Mutating an antibody Fv against histone H1-like protein Hc1

The target is histone H1-like protein Hc1 from Bacteroidales: MDRRFIAKKEFNLNRFIIYKKKNMNELIAKIKELNEAFMSDAALQIEKGNKAAGTRARKASLELEKLMKEFRKASLEASK

The starting Fv, with its heavy and light chains each numbered sequentially: VH: EVQLQESGPSLVKPSQTLSLTCSVTGDTSSTRKWSWIRKFPGNKLEYMGYIFNNGNANYHPSLKSRISITRDTSKNQYYLQLNSVTTEDTATYYCASGVAEVWGAGTTVTVSS VL: DIVLTQSPATLSVTPGDSVSLSCRASQSVFFFLHWYQQKSHESPRLLIKYTLNRVSGIPSRFSGSGSGTDFTLSINSVETEDFGMYFCQQDLSRPYTFGGGTKLEIK

The predicted pose of the binder on its target:
Amino acid sequence: MDRRFIAKKEFNLNRFIIYKKKNMNELIAKIKELNEAFMSDAALQIEKGNKAAGTRARKASLELEKLMKEFRKASLEASK
Amino acid sequence: EVQLQESGPSLVKPSQTLSLTCSVTGDTSSTRKWSWIRKFPGNKLEYMGYIFNNGNANYHPSLKSRISITRDTSKNQYYLQLNSVTTEDTATYYCASGVAEVWGAGTTVTVSS
Amino acid sequence: DIVLTQSPATLSVTPGDSVSLSCRASQSVFFFLHWYQQKSHESPRLLIKYTLNRVSGIPSRFSGSGSGTDFTLSINSVETEDFGMYFCQQDLSRPYTFGGGTKLEIK
């Protein structure tokens, strides 16, 4: 068994794991920020009847749908 | 990218209202909220609050009774108003994009008689 | 409030040394931990966001690690331009909070 080959494989695996964590961190952070904006606008619509807020909330919900699809893909890949 | 610049008085008397303006230039399309942060003498940073693009603001609980953060979208400006100041409000005030991604240059405000 | 405790308060090093700056949270902030540098007479500059992600334009000698309550900013081979204050900050929950800072100074 070649110790240099094993060490190289461990190094490359660790770099891949860190890369995946960076991508998941950024994705989850985007979802968190967009959800805060969505909830704020949805609350304005519900509490104040604000039509413009309702429009912004619907736009944010479409972006969230896209990010949730990305999350499901990334989450599945991370569990392999 | 965004650039931010604070403006306002450098000296405010106790019990008065501190009013600061943050002027924003550059690409704001990816920014959803705007923040005010202050640095006290002694290097202590306090996150004062932020405003969403929709005008809703969130404030540090210790400031909630006397702080107001507002926005004028037609001017790309954000405002900090801090009522009833004391010498303990002496600090360098920064505006920042997002939570604290890009910072303005800062403006030092002294509260003194 | 989530308290962020930075240690050491001061780090005296010679250019070329490698250093680690610690930030400990009073409760888990998961990965919602960021690192800033502030040099004398400058505004803070974001270095690392979300524990691991170096911001564009930041030299590769800066790296972040940790999770939950224990976080580290590492600087490999400190350069003279790196001296100044370093702050950690969490945005998991309100109020968002900063650490007390670590001063990196020349020995």

Every effect comes from comparing predicted interfaces, so structures and outcomes alike are computed, not measured.

Trial 1. What happens on changing heavy lysine 33 to arginine and light tyrosine 50 to asparagine? Prediction: the variant ranks higher and becomes the working design. Heavy Arg33 keeps the lysine's salt bridge to target Glu36 and adds one to Glu33, plausibly because its broad charged group can span both acids. Light Asn50 retains a backbone hydrogen bond with target Asn25 but gives up the tyrosine's packing on Ala29. Elsewhere, heavy Arg32 settles against target Leu34 and Ala37, while light Lys49 and Asn53 release target Glu26. Neither mutation can be credited alone.

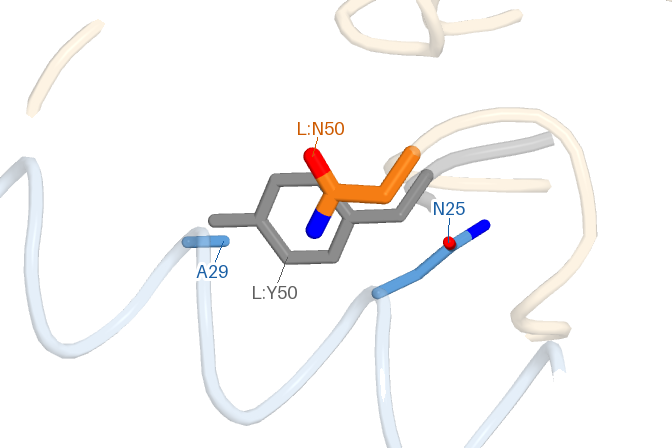
Light tyrosine 50 to asparagine, with the old side chain gray, the new one orange, and target Asn25 and Ala29 blue. Dashes in these pictures mark polar contacts in a single prediction; a bond that most other predictions lack is treated as absent in the text.

Trial 2. What about heavy asparagine 54 to serine, heavy asparagine 56 to methionine and light valine 55 to glutamate? Prediction: the ranking hardly moves, and the working design stays. Heavy Ser54 keeps the hydrogen bond to target Ser40 but drops the one to Asp41. Heavy Met56 rests against target Ser40 where the asparagine hydrogen-bonds. Light position 55 makes no lasting contact either way.

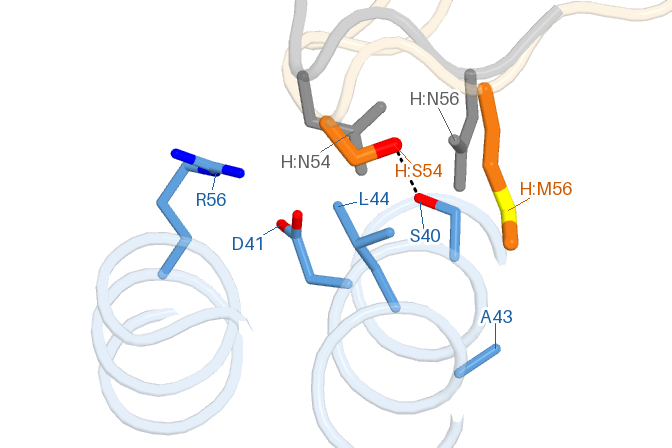
Heavy asparagine 54 to serine and asparagine 56 to methionine, near target Ser40 and Asp41.

Trial 3. How do heavy tyrosine 50 to valine, heavy asparagine 56 to arginine and light leucine 92 to valine fare? Prediction: they give a poorer predicted binder and are dropped. Heavy Arg56 trades a hydrogen bond to target Ser40 for a salt bridge with Glu47, and the other mutated positions contribute little contact before or after. However, heavy Arg32 leaves target Leu34 and Ala37, and heavy Phe52 also leaves that alanine. The lost packing may outweigh the new charge pair.

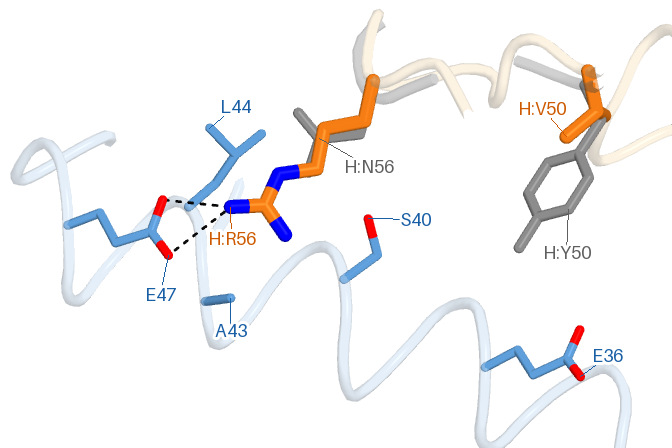
Heavy asparagine 56 to arginine and tyrosine 50 to valine, near target Glu36, Ser40 and Glu47.

Trial 4. What follows from light asparagine 50 to leucine, leucine 52 to glutamine and leucine 92 to tyrosine? Prediction: the variant ranks far lower and is set aside. Light Leu50 replaces the backbone hydrogen bond to target Asn25 with packing on Asn25, Glu26 and Ala29. Light Gln52 holds target Lys21 but not Lys22, and light position 92 still only grazes target Lys32. Light Asn53 moves its hydrogen bond from the target's Lys22 backbone to Glu26, and heavy Arg32 again loses its packing.

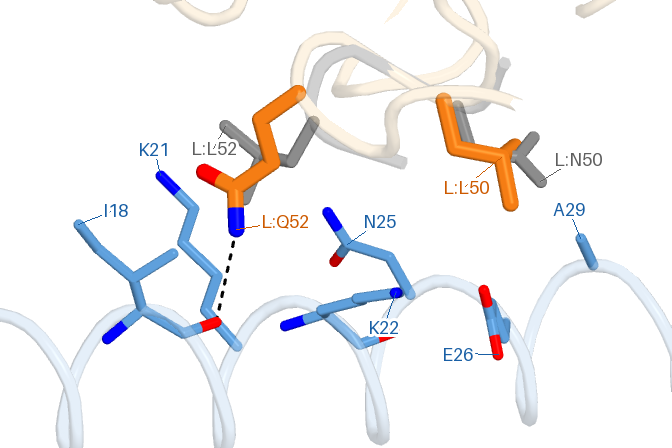
Light leucine 52 to glutamine and asparagine 50 to leucine, near target Lys21, Lys22 and Asn25.

Trial 5. And heavy phenylalanine 52 to methionine, with light asparagine 50 to tyrosine and light leucine 52 to serine? Prediction: this set is predicted to weaken binding greatly and is not kept. Heavy Met52 covers target Glu36, Ala37 and Ser40 as the ring does. Light Tyr50 exchanges the bond to target Asn25 for packing on Glu26 and Ala29, while light Ser52 scarcely reaches target Lys22 and misses Lys21. Heavy Tyr50 and light Arg94 gain polar contacts with target Glu36, but heavy Arg33 loses target Glu33 and heavy Arg32 its packing.

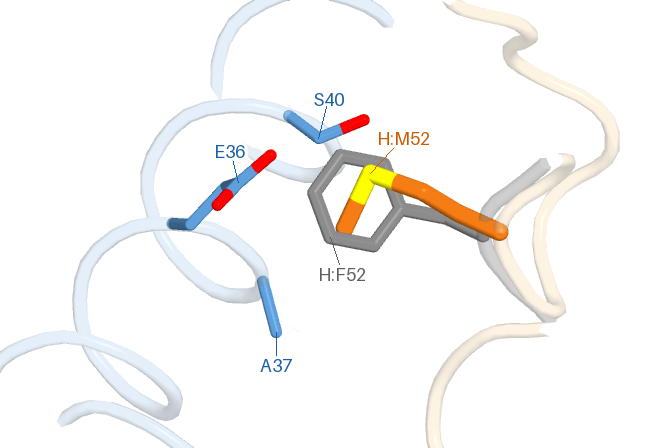
Heavy phenylalanine 52 to methionine, near target Glu36, Ala37 and Ser40.

Trial 6. Where do light phenylalanine 31 to isoleucine and leucine 52 to tyrosine land? Prediction: they rank far lower, leaving the working design unchanged. Light Ile31 keeps target Asn25 but loses the nonpolar Ile28. Light Tyr52 abandons target Lys21 and Lys22 to hydrogen-bond with Asn25. A salt bridge appears between light Asp91 and target Lys32, yet heavy Arg32 loses both its packing and its bridge to target Glu63.

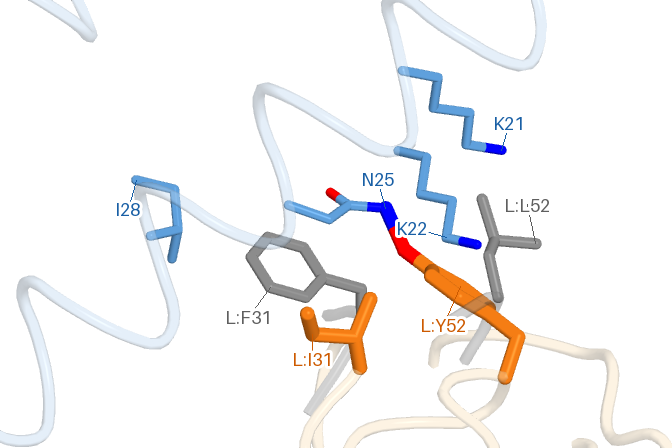
Light leucine 52 to tyrosine and phenylalanine 31 to isoleucine, near target Lys22, Asn25 and Ile28.

Trial 7. What do heavy asparagine 54 to serine and asparagine 56 to methionine do by themselves? Prediction: the pair ranks about level and is not adopted. Contacts with target Ser40 and Asp41 shift as in trial 2, suggesting that packing roughly offsets the lost hydrogen bonds and that the light mutation there matters little.

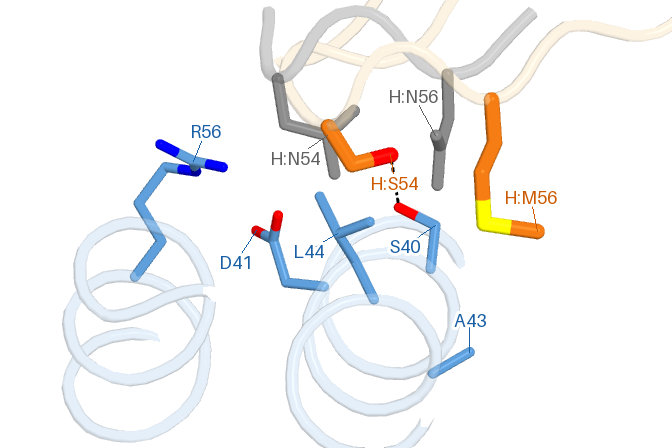
Heavy asparagine 54 to serine and asparagine 56 to methionine, near target Ser40, Asp41 and Leu44.

Trial 8. What comes of light leucine 52 to glutamine and asparagine 53 to tryptophan? Prediction: the result is a much poorer predicted binder and is discarded. Light Gln52 retains target Lys22 but loses Lys21. Light Trp53 lies against target Lys22 and Glu26, without the asparagine's hydrogen bond to the Lys22 backbone. Light Asn50 also lets go of target Asn25, and heavy Arg32 of target Leu34. Added bulk may unsettle this light-chain loop.

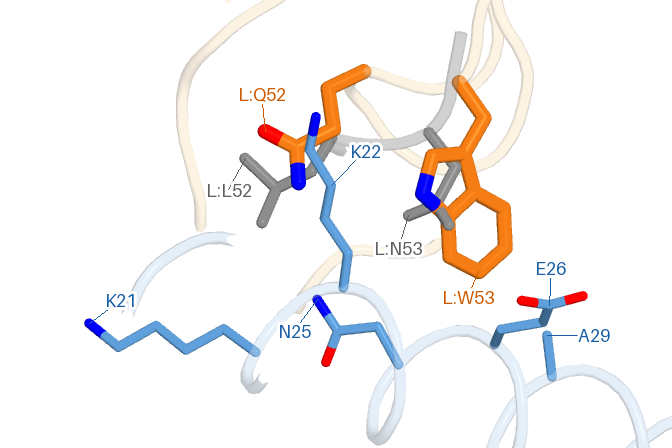
Light asparagine 53 to tryptophan and leucine 52 to glutamine, near target Lys21, Lys22 and Glu26.

Trial 9. How about heavy arginine 32 to asparagine, heavy asparagine 56 to tryptophan and light phenylalanine 31 to histidine? Prediction: the trio ranks far lower and is dropped. Beforehand, heavy Arg32 meets target Leu34, Ala37 and Glu63, heavy Asn56 bonds to target Ser40, and light Phe31 covers target Asn25 and Ile28. The variant cannot be placed reliably, so no new contacts explain the fall.

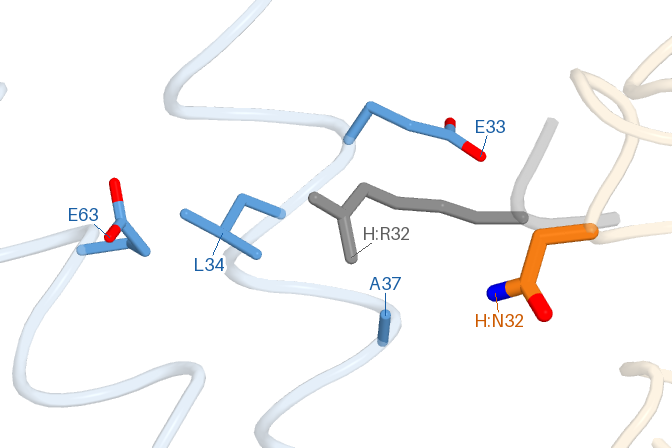
Heavy arginine 32 to asparagine, with target Leu34, Ala37 and Glu63.

Trial 10. What is the effect of heavy arginine 32 to tyrosine, heavy asparagine 54 to serine and light arginine 54 to serine? Prediction: together they are predicted to strengthen binding, and all enter the working design. Heavy Tyr32 keeps target Leu34 and Ala37, though not the Glu63 salt bridge. Heavy Ser54 hydrogen-bonds only to target Ser40, but packs against Ser40, Asp41 and Leu44. Light Ser54 makes no steady contact and removes a positive charge near target Lys22, probably easing repulsion. Heavy Asn56 loses its bond to target Ser40, and light Asn53 its packing on target Lys22. No mutation's share is isolated.

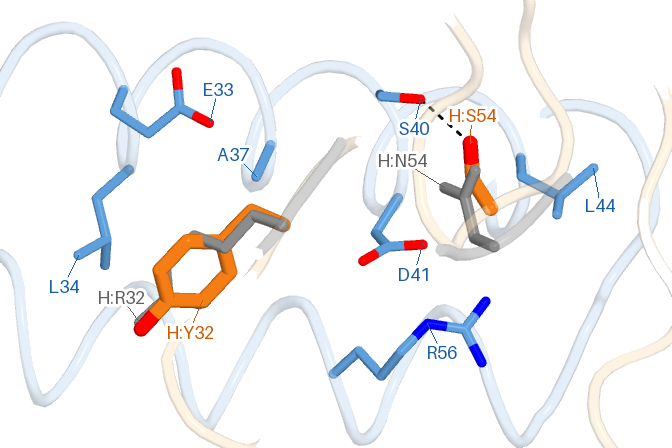
Heavy asparagine 54 to serine and arginine 32 to tyrosine, near target Leu34, Ala37, Ser40 and Leu44.

Trial 11. How does the working design respond to heavy serine 54 to isoleucine and light phenylalanine 32 to methionine? Prediction: it ranks far lower, so neither is kept. Heavy Ile54, lacking a hydroxyl, loses the bond to target Ser40 and sits against Asp41 and Arg56, away from Leu44. Light Met32 preserves packing on target Lys32, while heavy Tyr32 slips off target Leu34.

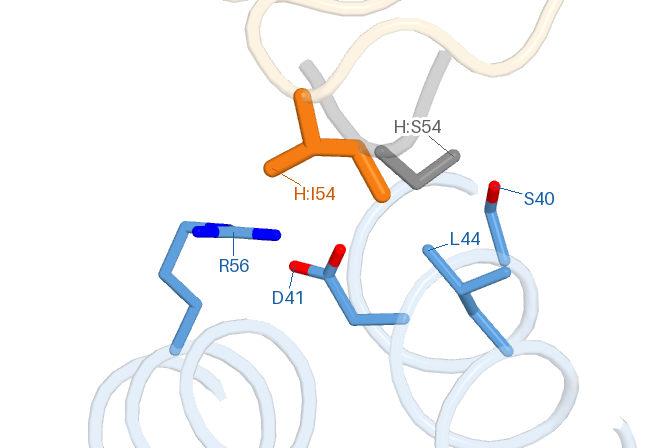
Heavy serine 54 to isoleucine, near target Ser40, Asp41 and Arg56.

Trial 12. What of heavy asparagine 53 to threonine and light leucine 92 to threonine? Prediction: this is a comparable predicted binder, and the working design stands. Heavy Thr53 turns a glancing contact with target Arg56 into packing. Light position 92 stays unengaged, and light Asp91 gains a salt bridge to target Lys32. The contacts do not explain why these additions bring no benefit.

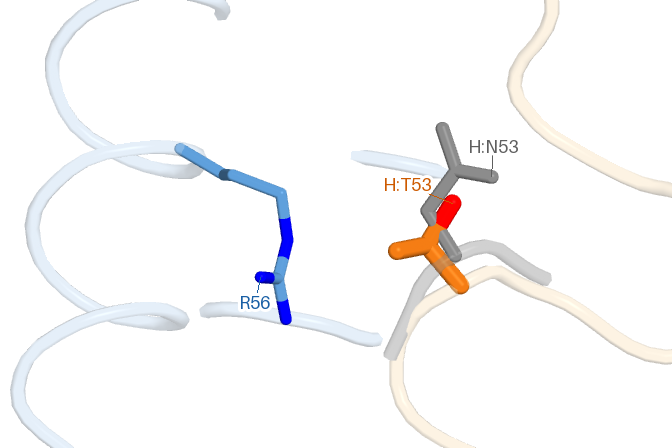
Heavy asparagine 53 to threonine, beside target Arg56.

Trial 13. What happens with heavy phenylalanine 52 to lysine and valine 99 to tyrosine? Prediction: the pair is predicted to weaken binding sharply and is rejected. Originally, heavy Phe52 lies across target Glu36, Ala37 and Ser40, and heavy Val99 just brushes target Glu33. The variant's placement is uncertain, so losing the flat ring and crowding at heavy position 99 are only possible causes.

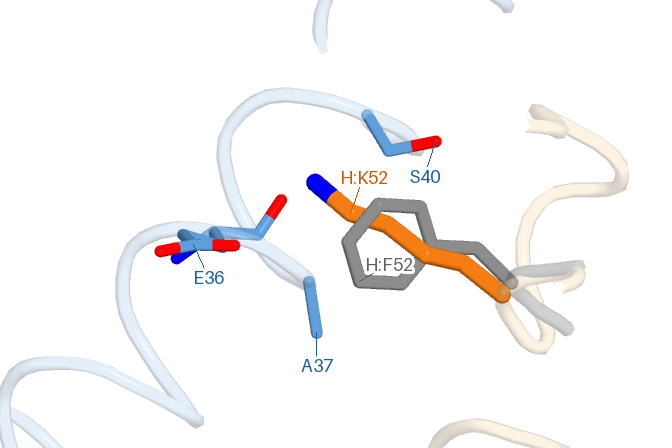
Heavy phenylalanine 52 to lysine, overlaid on the working design's pose, with target Glu36, Ala37 and Ser40.

Trial 14. Where do heavy serine 54 to glutamine and glycine 98 to lysine lead? Prediction: to a much poorer predicted binder, which is set aside. Heavy Gln54 still bonds to target Ser40 and packs on Asp41 and Leu44, and heavy Asn56 regains its bond to that serine. Heavy Lys98 finds no stable partner, whereas the glycine skims target Glu33. These modest changes leave the large drop unexplained.

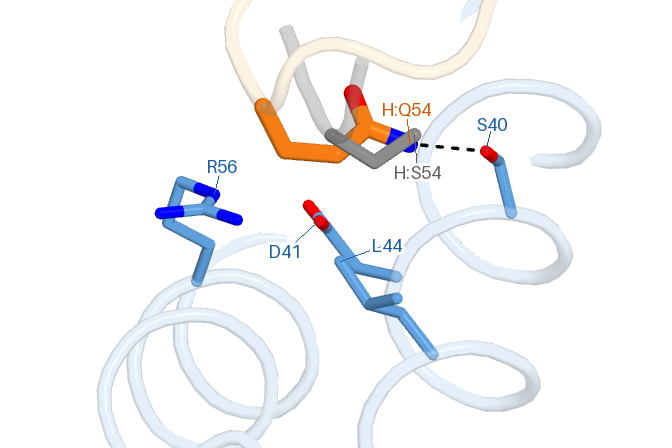
Heavy serine 54 to glutamine, near target Ser40, Asp41 and Leu44.

Trial 15. How do heavy arginine 33 to phenylalanine, light phenylalanine 31 to isoleucine and light asparagine 50 to aspartate compare? Prediction: they rank far lower and are dropped. No trustworthy arrangement emerges, so any explanation is tentative. Phenylalanine cannot form the arginine's salt bridges to target Glu33 and Glu36, isoleucine may again miss target Ile28, and aspartate puts a charge where a neutral residue bonds to target Asn25.

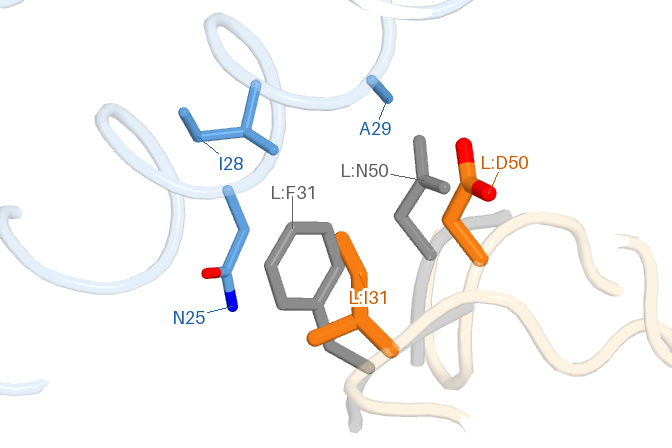
Light phenylalanine 31 to isoleucine and asparagine 50 to aspartate, with target Asn25, Ile28 and Ala29.

The best design carries the mutations of trials 1 and 10, ranks far higher than the start and has a confidently predicted interface: VH: EVQLQESGPSLVKPSQTLSLTCSVTGDTSSTYRWSWIRKFPGNKLEYMGYIFNSGNANYHPSLKSRISITRDTSKNQYYLQLNSVTTEDTATYYCASGVAEVWGAGTTVTVSS VL: DIVLTQSPATLSVTPGDSVSLSCRASQSVFFFLHWYQQKSHESPRLLIKNTLNSVSGIPSRFSGSGSGTDFTLSINSVETEDFGMYFCQQDLSRPYTFGGGTKLEIK

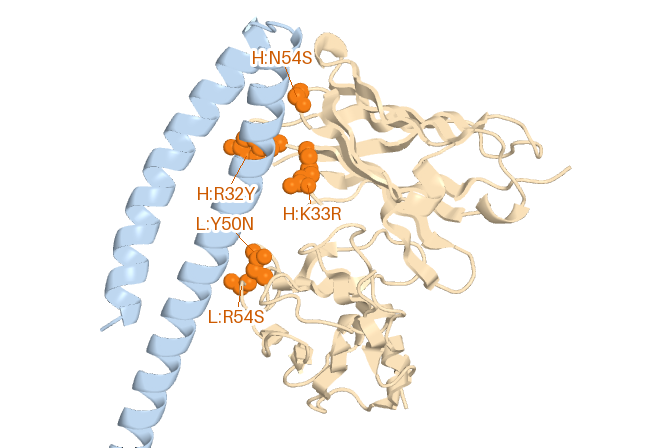
The final complex, with the target pale blue, the binder pale orange and side chains differing from the start as orange spheres.

What, then, does this helical target want? On the heavy chain, the predictions favor Arg33 bridging target Glu33 and Glu36, flanked by aromatic rings: heavy Tyr32 on target Leu34 and Ala37, and heavy Phe52 on target Glu36, Ala37 and Ser40. Heavy position 54 appears to suit a small hydrogen-bonding partner for target Ser40.

On the light chain, they favor Phe31 against target Asn25 and Ile28, light Phe32 and Asp91 at target Lys32, and nonpolar light Leu52 along target Lys21 and Lys22. Compact, neutral light Asn50 and Asn53 supply hydrogen bonds to target Asn25 and Lys22.

The predictions discourage replacing light Leu52 or the interface phenylalanines, putting isoleucine or glutamine at heavy position 54, and perhaps leaving positive charge near target Lys22. Because every trial combines mutations, each preference remains an inference.